# Reading a helical surface: nanobody substitutions against a BetR domain

How does a binder hold on to a surface that mixes very different kinds of chemistry? Our target, a BetR domain-containing protein from Microbacterium, presents a mostly helical site where alanines and larger hydrocarbon side chains lie near polar and charged groups. A binder has to cover some of that surface without stranding groups that would rather be in water.

The target sequence, which may be one domain of the full protein: MDINSERRVAANVAALISTHPLTTVAQAADMREEDLNARLHGHASFTVNDLVRVGGFLRLPAAQFMEGLTA

The starting binder, a 124-residue nanobody (VHH): QVQLVESGGGLVQAGGSLKVSCAASGRTDGILIMAWFRQAPGKEREFVSGIDVFGKTEYADSVKGRFTISRDNTKNTVSLQMDSLKPEDTAVYYCAALFQLLDSFSDPDDYDYWGQGTQVTVSS

Predicted complex (target, then binder):
Amino acid sequence: MDINSERRVAANVAALISTHPLTTVAQAADMREEDLNARLHGHASFTVNDLVRVGGFLRLPAAQFMEGLTA
Amino acid sequence: QVQLVESGGGLVQAGGSLKVSCAASGRTDGILIMAWFRQAPGKEREFVSGIDVFGKTEYADSVKGRFTISRDNTKNTVSLQMDSLKPEDTAVYYCAALFQLLDSFSDPDDYDYWGQGTQVTVSS
């Protein structure tokens, strides 16, 4: 996944989790809050497993985080 | 595209209070940071305050303790409550929006969209 796609995914995740505490989302995604924050700020990439876990918490398919990538 | 419209500016006496608001319209789903900048005559635009979608805030040192930023995520509206106003707070206040999370909100060059500004004038 290229850098622009990674930024879009991170922005989509941030927007969708914004109504939840970061600590709760990080626990659901089986990661430390610092690791989630790094991904949200573009310092690390979300893996497919990360997106599935966050999606499971939100009751959204992982594909929701891919909005706006490719036509 | 995103349009930002500021409102609530005006004339107020020193020591008074004023609230400015910024409403975002258009494709607003992805706005992650909203911020206020201001520009006084003959000066460069300077950061005032910013807030991200998680509620993290940043304030310029000159306004800490006097200004409070807030965001209504359901309306994509950001407000700046300005208390204990001073003549040096006189400026055009601009709203800006950013589609990326950053550790610092204070660099105007990072922002994607800007409003037209609202005048705040503080008389002595």

Numbering runs sequentially along each chain, with no antibody scheme. Every structure and outcome here is a computed prediction, untested at the bench.

At the outset, the nanobody touches the target with all three of its binding loops: Leu32 in CDR1, Val53 and Phe54 in CDR2, and Leu101 and Asp103 in CDR3. Each mutant is compared with the parent sequence, meaning the best design so far. Substitutions are always in the binder.

## 1. Val53Gln

Q: Is the Val53Gln mutant a better binder than the parent sequence?

A: No, it is predicted to be a far poorer one. Val53, in CDR2, rests against the target's Ser18, and with glutamine the model finds no reliable binding arrangement. A longer, polar side chain may fit badly where compact valine sits. Valine stays.

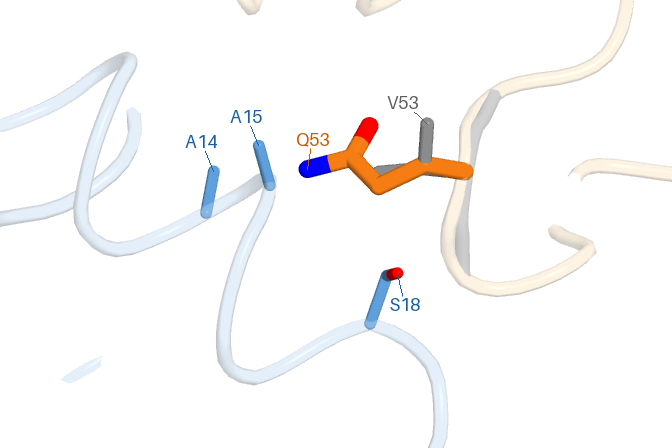
Val53Gln overlaid on the parent's pose near target Ala14, Ala15 and Ser18, with the old side chain gray, the new one orange and target residues blue. Throughout, dashed lines are the polar contacts of just the one model drawn; a bond that most other predictions lack is treated as absent in the text.

## 2. Leu32Met

Q: What's the likely effect of Leu32Met?

A: A large loss in binding is predicted. Leu32, in CDR1, covers the target's Ala11, Ala14 and Ala15, whose small side chains form a low patch on a helix. The methionine mutant cannot be placed with confidence. Methionine is also hydrophobic, but unbranched and more flexible, which suggests that shape matters here.

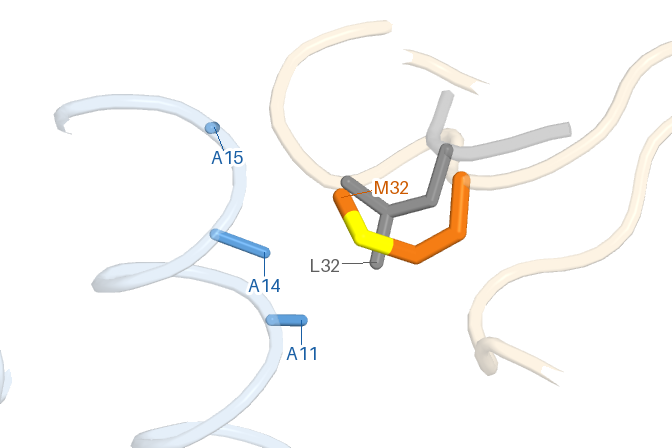
Leu32Met beside target Ala11, Ala14 and Ala15.

## 3. Leu32Asp

Q: Would Leu32Asp tighten or loosen the grip on the target?

A: Loosen it greatly, the model predicts. Leucine's contacts with the alanines give way to an uncertain complex. Aspartate branches at the same point as leucine, but its charge would face methyl groups, which probably offer nothing in exchange for the water it sheds.

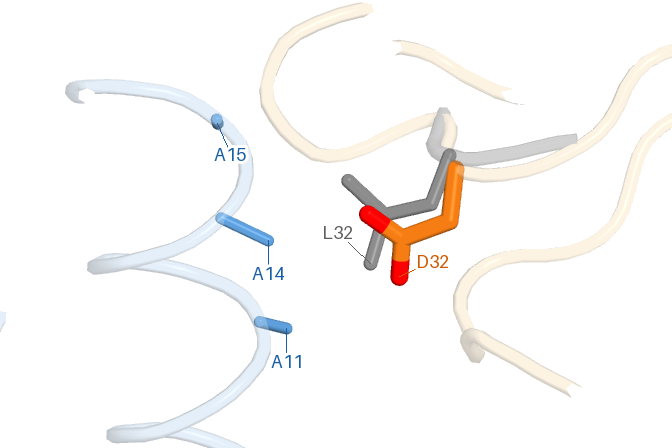
Leu32Asp overlaid on the parent's pose, with target Ala11, Ala14 and Ala15.

## 4. Leu101Gly

Q: Is it correct to say that Leu101Gly outperforms the parent sequence?

A: Incorrect; it is predicted to underperform by a wide margin. Leu101, in CDR3, nestles against the target's Leu40 and His41, and no dependable pose emerges without it. Glycine removes the side chain and frees the backbone, so both lost packing and a floppier loop could contribute.

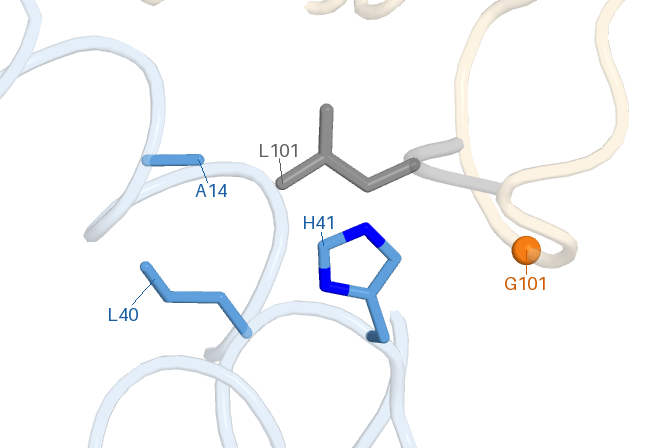
Leu101Gly overlaid on the parent's pose, with target Ala14, Leu40 and His41.

## 5. Asp103Leu

Q: Does Asp103Leu make a better binder than the parent sequence?

A: No, a poorer one is expected. Asp103, in CDR3, forms a hydrogen bond with His43 in a target loop. Leucine's side chain cannot make that bond, and the mutant's placement becomes uncertain. This edge of the site seems to call for a polar partner.

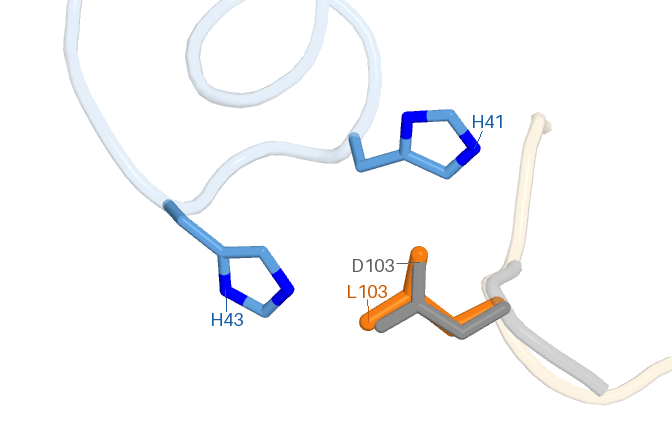
Asp103Leu near target His41 and His43.

## 6. Phe54Asp

Q: What is Phe54Asp likely to do?

A: It is expected to cause a large loss in binding. Phe54, in CDR2, lies against the target's Ala14, Ile17, Ser18, Leu22 and Leu40, a mostly hydrophobic pocket. With aspartate, the model settles on no convincing complex. A short, charged group presumably leaves the pocket underfilled and is costly to bury.

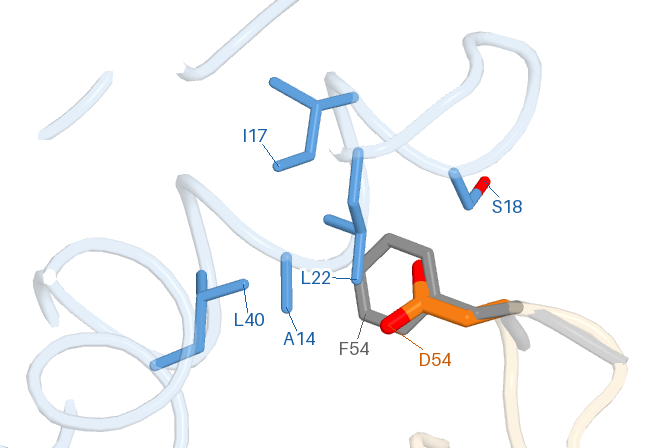
Phe54Asp overlaid on the parent's pose, with target Ala14, Ile17, Ser18, Leu22 and Leu40.

## 7. Phe54His

Q: Would Phe54His tighten or loosen the grip?

A: Loosen it sharply, according to the prediction. Histidine keeps a flat aromatic ring, yet no trustworthy pose replaces phenylalanine's fit in the pocket. Its ring is smaller and carries polar nitrogens, so aromatic character alone appears insufficient. The parent sequence is still the starting design.

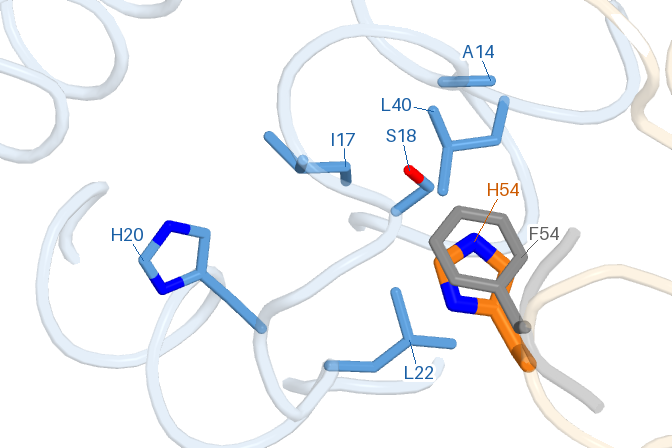
Phe54His among target Ala14, Ile17, Ser18, His20, Leu22 and Leu40.

## 8. Phe99Asp

Q: Is it correct that Phe99Asp outperforms the parent sequence?

A: Correct; it is predicted to bind better. Phe99, in CDR3, only grazes the target's Ala11, whereas Asp99 forms a salt bridge with the target's Arg8. The same exchange that fares badly at position 54 here trades an underused ring for a charge pair, the probable source of the gain. Asp99 joins the parent sequence.

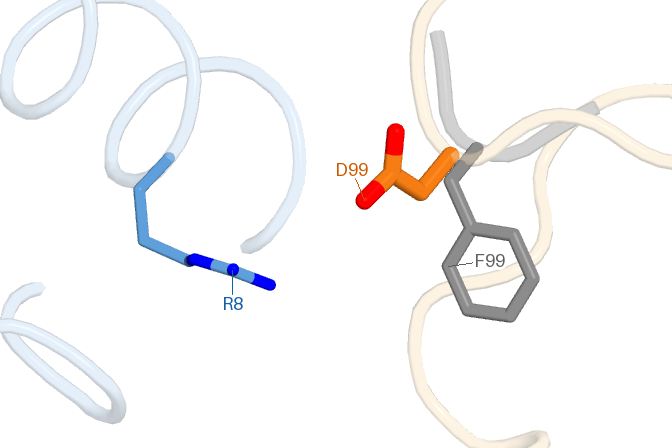
Phe99Asp beside target Arg8.

## 9. Gly30Lys

Q: Is the Gly30Lys mutant a better binder than its parent?

A: Yes, it is modelled as the better binder. Gly30, in CDR1, has no lasting contact with the target. Lys30 reaches out to make a hydrogen bond with the target's Asn12 and a salt bridge with its Glu67. The binder's Arg27 now pairs with Glu67 too, so the benefit may extend beyond the lysine itself. Lys30 is carried forward.

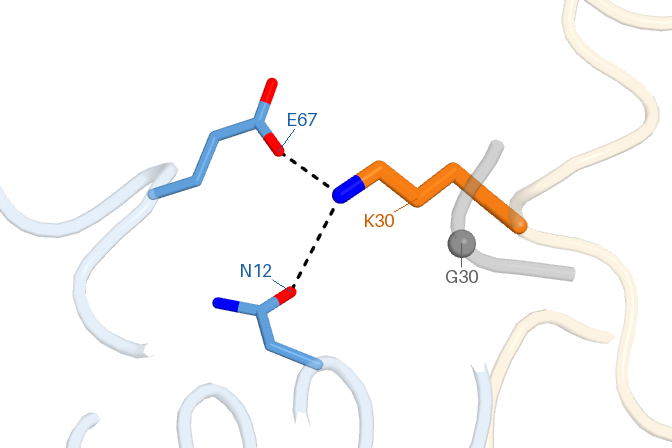
Gly30Lys with target Asn12 and Glu67.

## 10. Lys30Pro

Q: What's the likely effect of Lys30Pro?

A: A predicted loss in binding. Proline gives up lysine's links to Asn12 and Glu67 and merely brushes the target's Ala15 and Ser18. The salt bridges from binder Arg27 to Glu67 and binder Asp99 to Arg8 also disappear. Proline lacks the charge and reach, and its rigid backbone may shift the loop. Lysine stays.

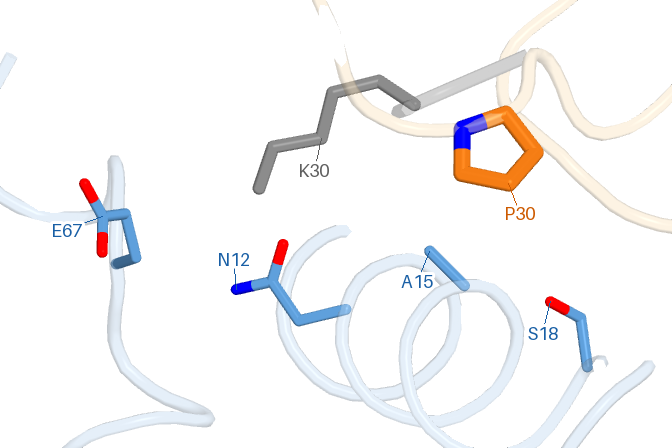
Lys30Pro with target Asn12, Ala15, Ser18 and Glu67.

## 11. Asp103Glu

Q: Would Asp103Glu tighten or loosen the hold on the target?

A: Loosen it, by prediction. In the current parent, Asp103 both hydrogen-bonds to the target's His43 and leans against it. Glutamate keeps the bond but leans on the target's His41 instead. These contacts do not clearly explain the loss, though a longer side chain may cost more to hold in place.

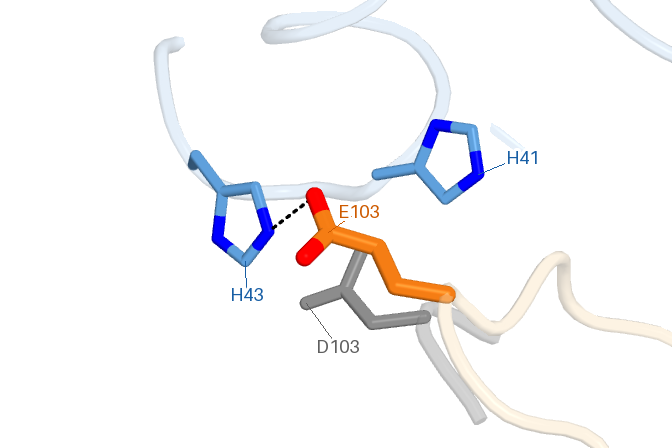
Asp103Glu beside target His41 and His43.

## 12. Leu32Ile

Q: Is it correct to say that Leu32Ile outperforms the parent sequence?

A: Incorrect; its predicted binding is far weaker. Isoleucine keeps contact with the target's Ala11 but loses Ala14 and Ala15. Elsewhere, binder Asp103 gains a hydrogen bond to His41 but stops leaning on His43, Arg27 loses its bridge to Glu67, and Leu101 loses a contact with Ala14 that the parent now has. Moving one methyl group seems to unsettle the wider interface, which, as with methionine, points to leucine's particular shape.

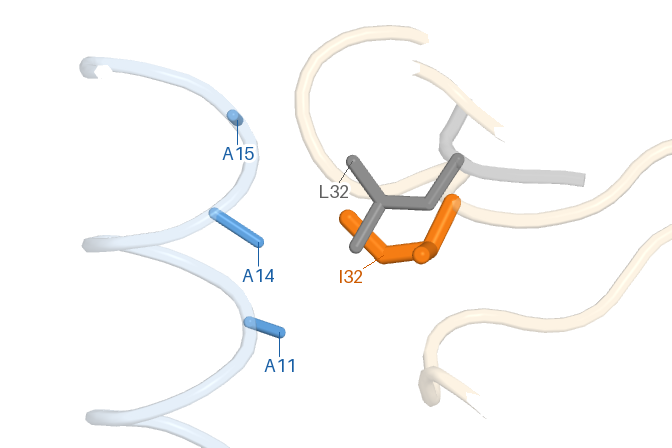
Leu32Ile beside target Ala11, Ala14 and Ala15.

## 13. Gln100Tyr

Q: Does Gln100Tyr give a better binder than the parent sequence?

A: Yes, the prediction favors it. Gln100, in CDR3, makes only glancing contact with the target's Ala11. Tyr100 lies against the target's Arg7, Arg8 and Ala11, and hydrogen-bonds to Arg8. Tyrosine plausibly suits arginines because it offers both a broad ring for their long side chains and a polar hydroxyl. Tyr100 enters the parent sequence.

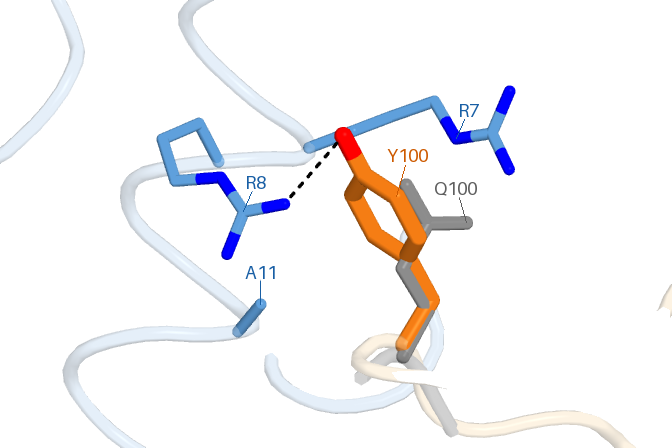
Gln100Tyr with target Arg7, Arg8 and Ala11.

## 14. Tyr100Asp

Q: What is the likely effect of Tyr100Asp?

A: The model predicts weaker binding. Aspartate forms a salt bridge with the target's Arg7, but surrenders the ring's close contacts and the hydrogen bond to Arg8. An exposed charge pair competes with water, and here it apparently cannot repay the lost surface. Tyrosine stays.

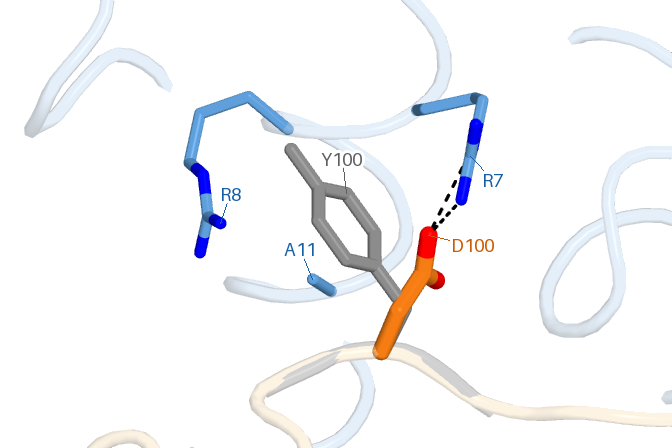
Tyr100Asp with target Arg7, Arg8 and Ala11.

## 15. Phe54Val

Q: Would Phe54Val tighten or loosen the grip?

A: It is expected to loosen it greatly. Phenylalanine spans the pocket from the target's Ala14 to Leu22 and Leu40, while the valine mutant has no well-defined docking. Valine is hydrophobic but small. Taken with aspartate and histidine, this suggests the pocket needs bulk as well as nonpolar character.

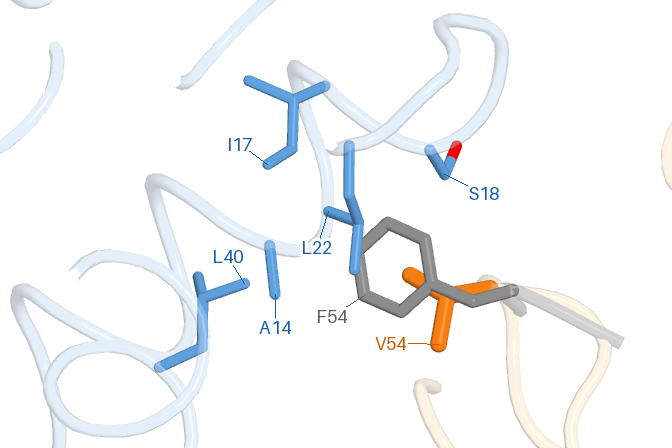
Phe54Val among target Ala14, Ile17, Ser18, Leu22 and Leu40.

## 16. Asp99Tyr

Q: Is it correct that Asp99Tyr outperforms the parent sequence?

A: Incorrect; it underperforms in the model. The salt bridge to the target's Arg8 goes, and tyrosine only skims Arg8 and Ala11. Like the original phenylalanine, this ring finds little to rest on, so position 99 seems better placed for charge pairing. Aspartate stays.

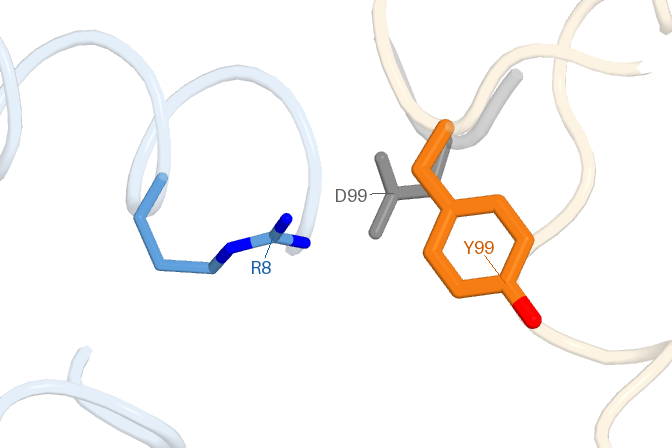
Asp99Tyr beside target Arg8.

## The resulting design

The best design is Gly30Lys + Phe99Asp + Gln100Tyr. It is predicted to bind far better than the starting nanobody, and its interface is modelled with confidence.

Its sequence: QVQLVESGGGLVQAGGSLKVSCAASGRTDKILIMAWFRQAPGKEREFVSGIDVFGKTEYADSVKGRFTISRDNTKNTVSLQMDSLKPEDTAVYYCAALDYLLDSFSDPDDYDYWGQGTQVTVSS

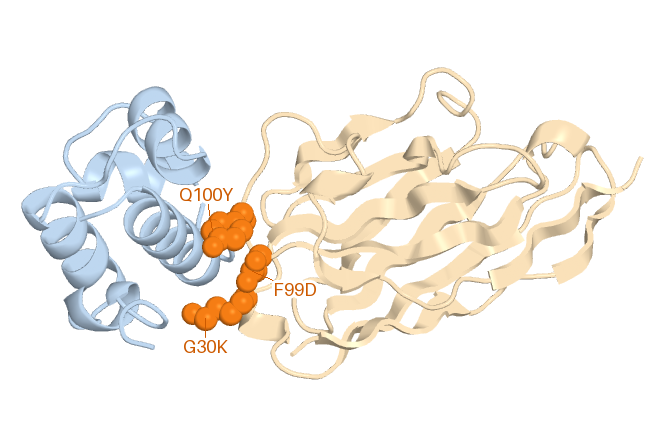
The whole final complex, with the target pale blue, the binder pale orange and the side chains that differ from the start as orange spheres.

## What this target wants

The predictions favor a closely fitted hydrophobic center. The binder's Leu32 covers the target's Ala11, Ala14 and Ala15, Phe54 fills the pocket around Ile17, Leu22 and Leu40, compact Val53 meets Ser18, and Leu101 lies against Ala14, Leu40 and His41. Every substitution tried at these positions brings a large predicted loss, even the conservative ones.

Around that center, the computed gains come from positions that initially make little or no contact. They favor a long, positive side chain at 30, joining the binder's Arg27 at the target's Glu67; an acid at 99 facing Arg8; and tyrosine at 100 against Arg7 and Arg8. At 103, short, polar aspartate is the preferred partner for the target's His43.

The models argue against shrinking, reshaping or adding polarity to the central side chains, and against proline at 30, a ring at 99, aspartate at 100, and leucine or glutamate at 103.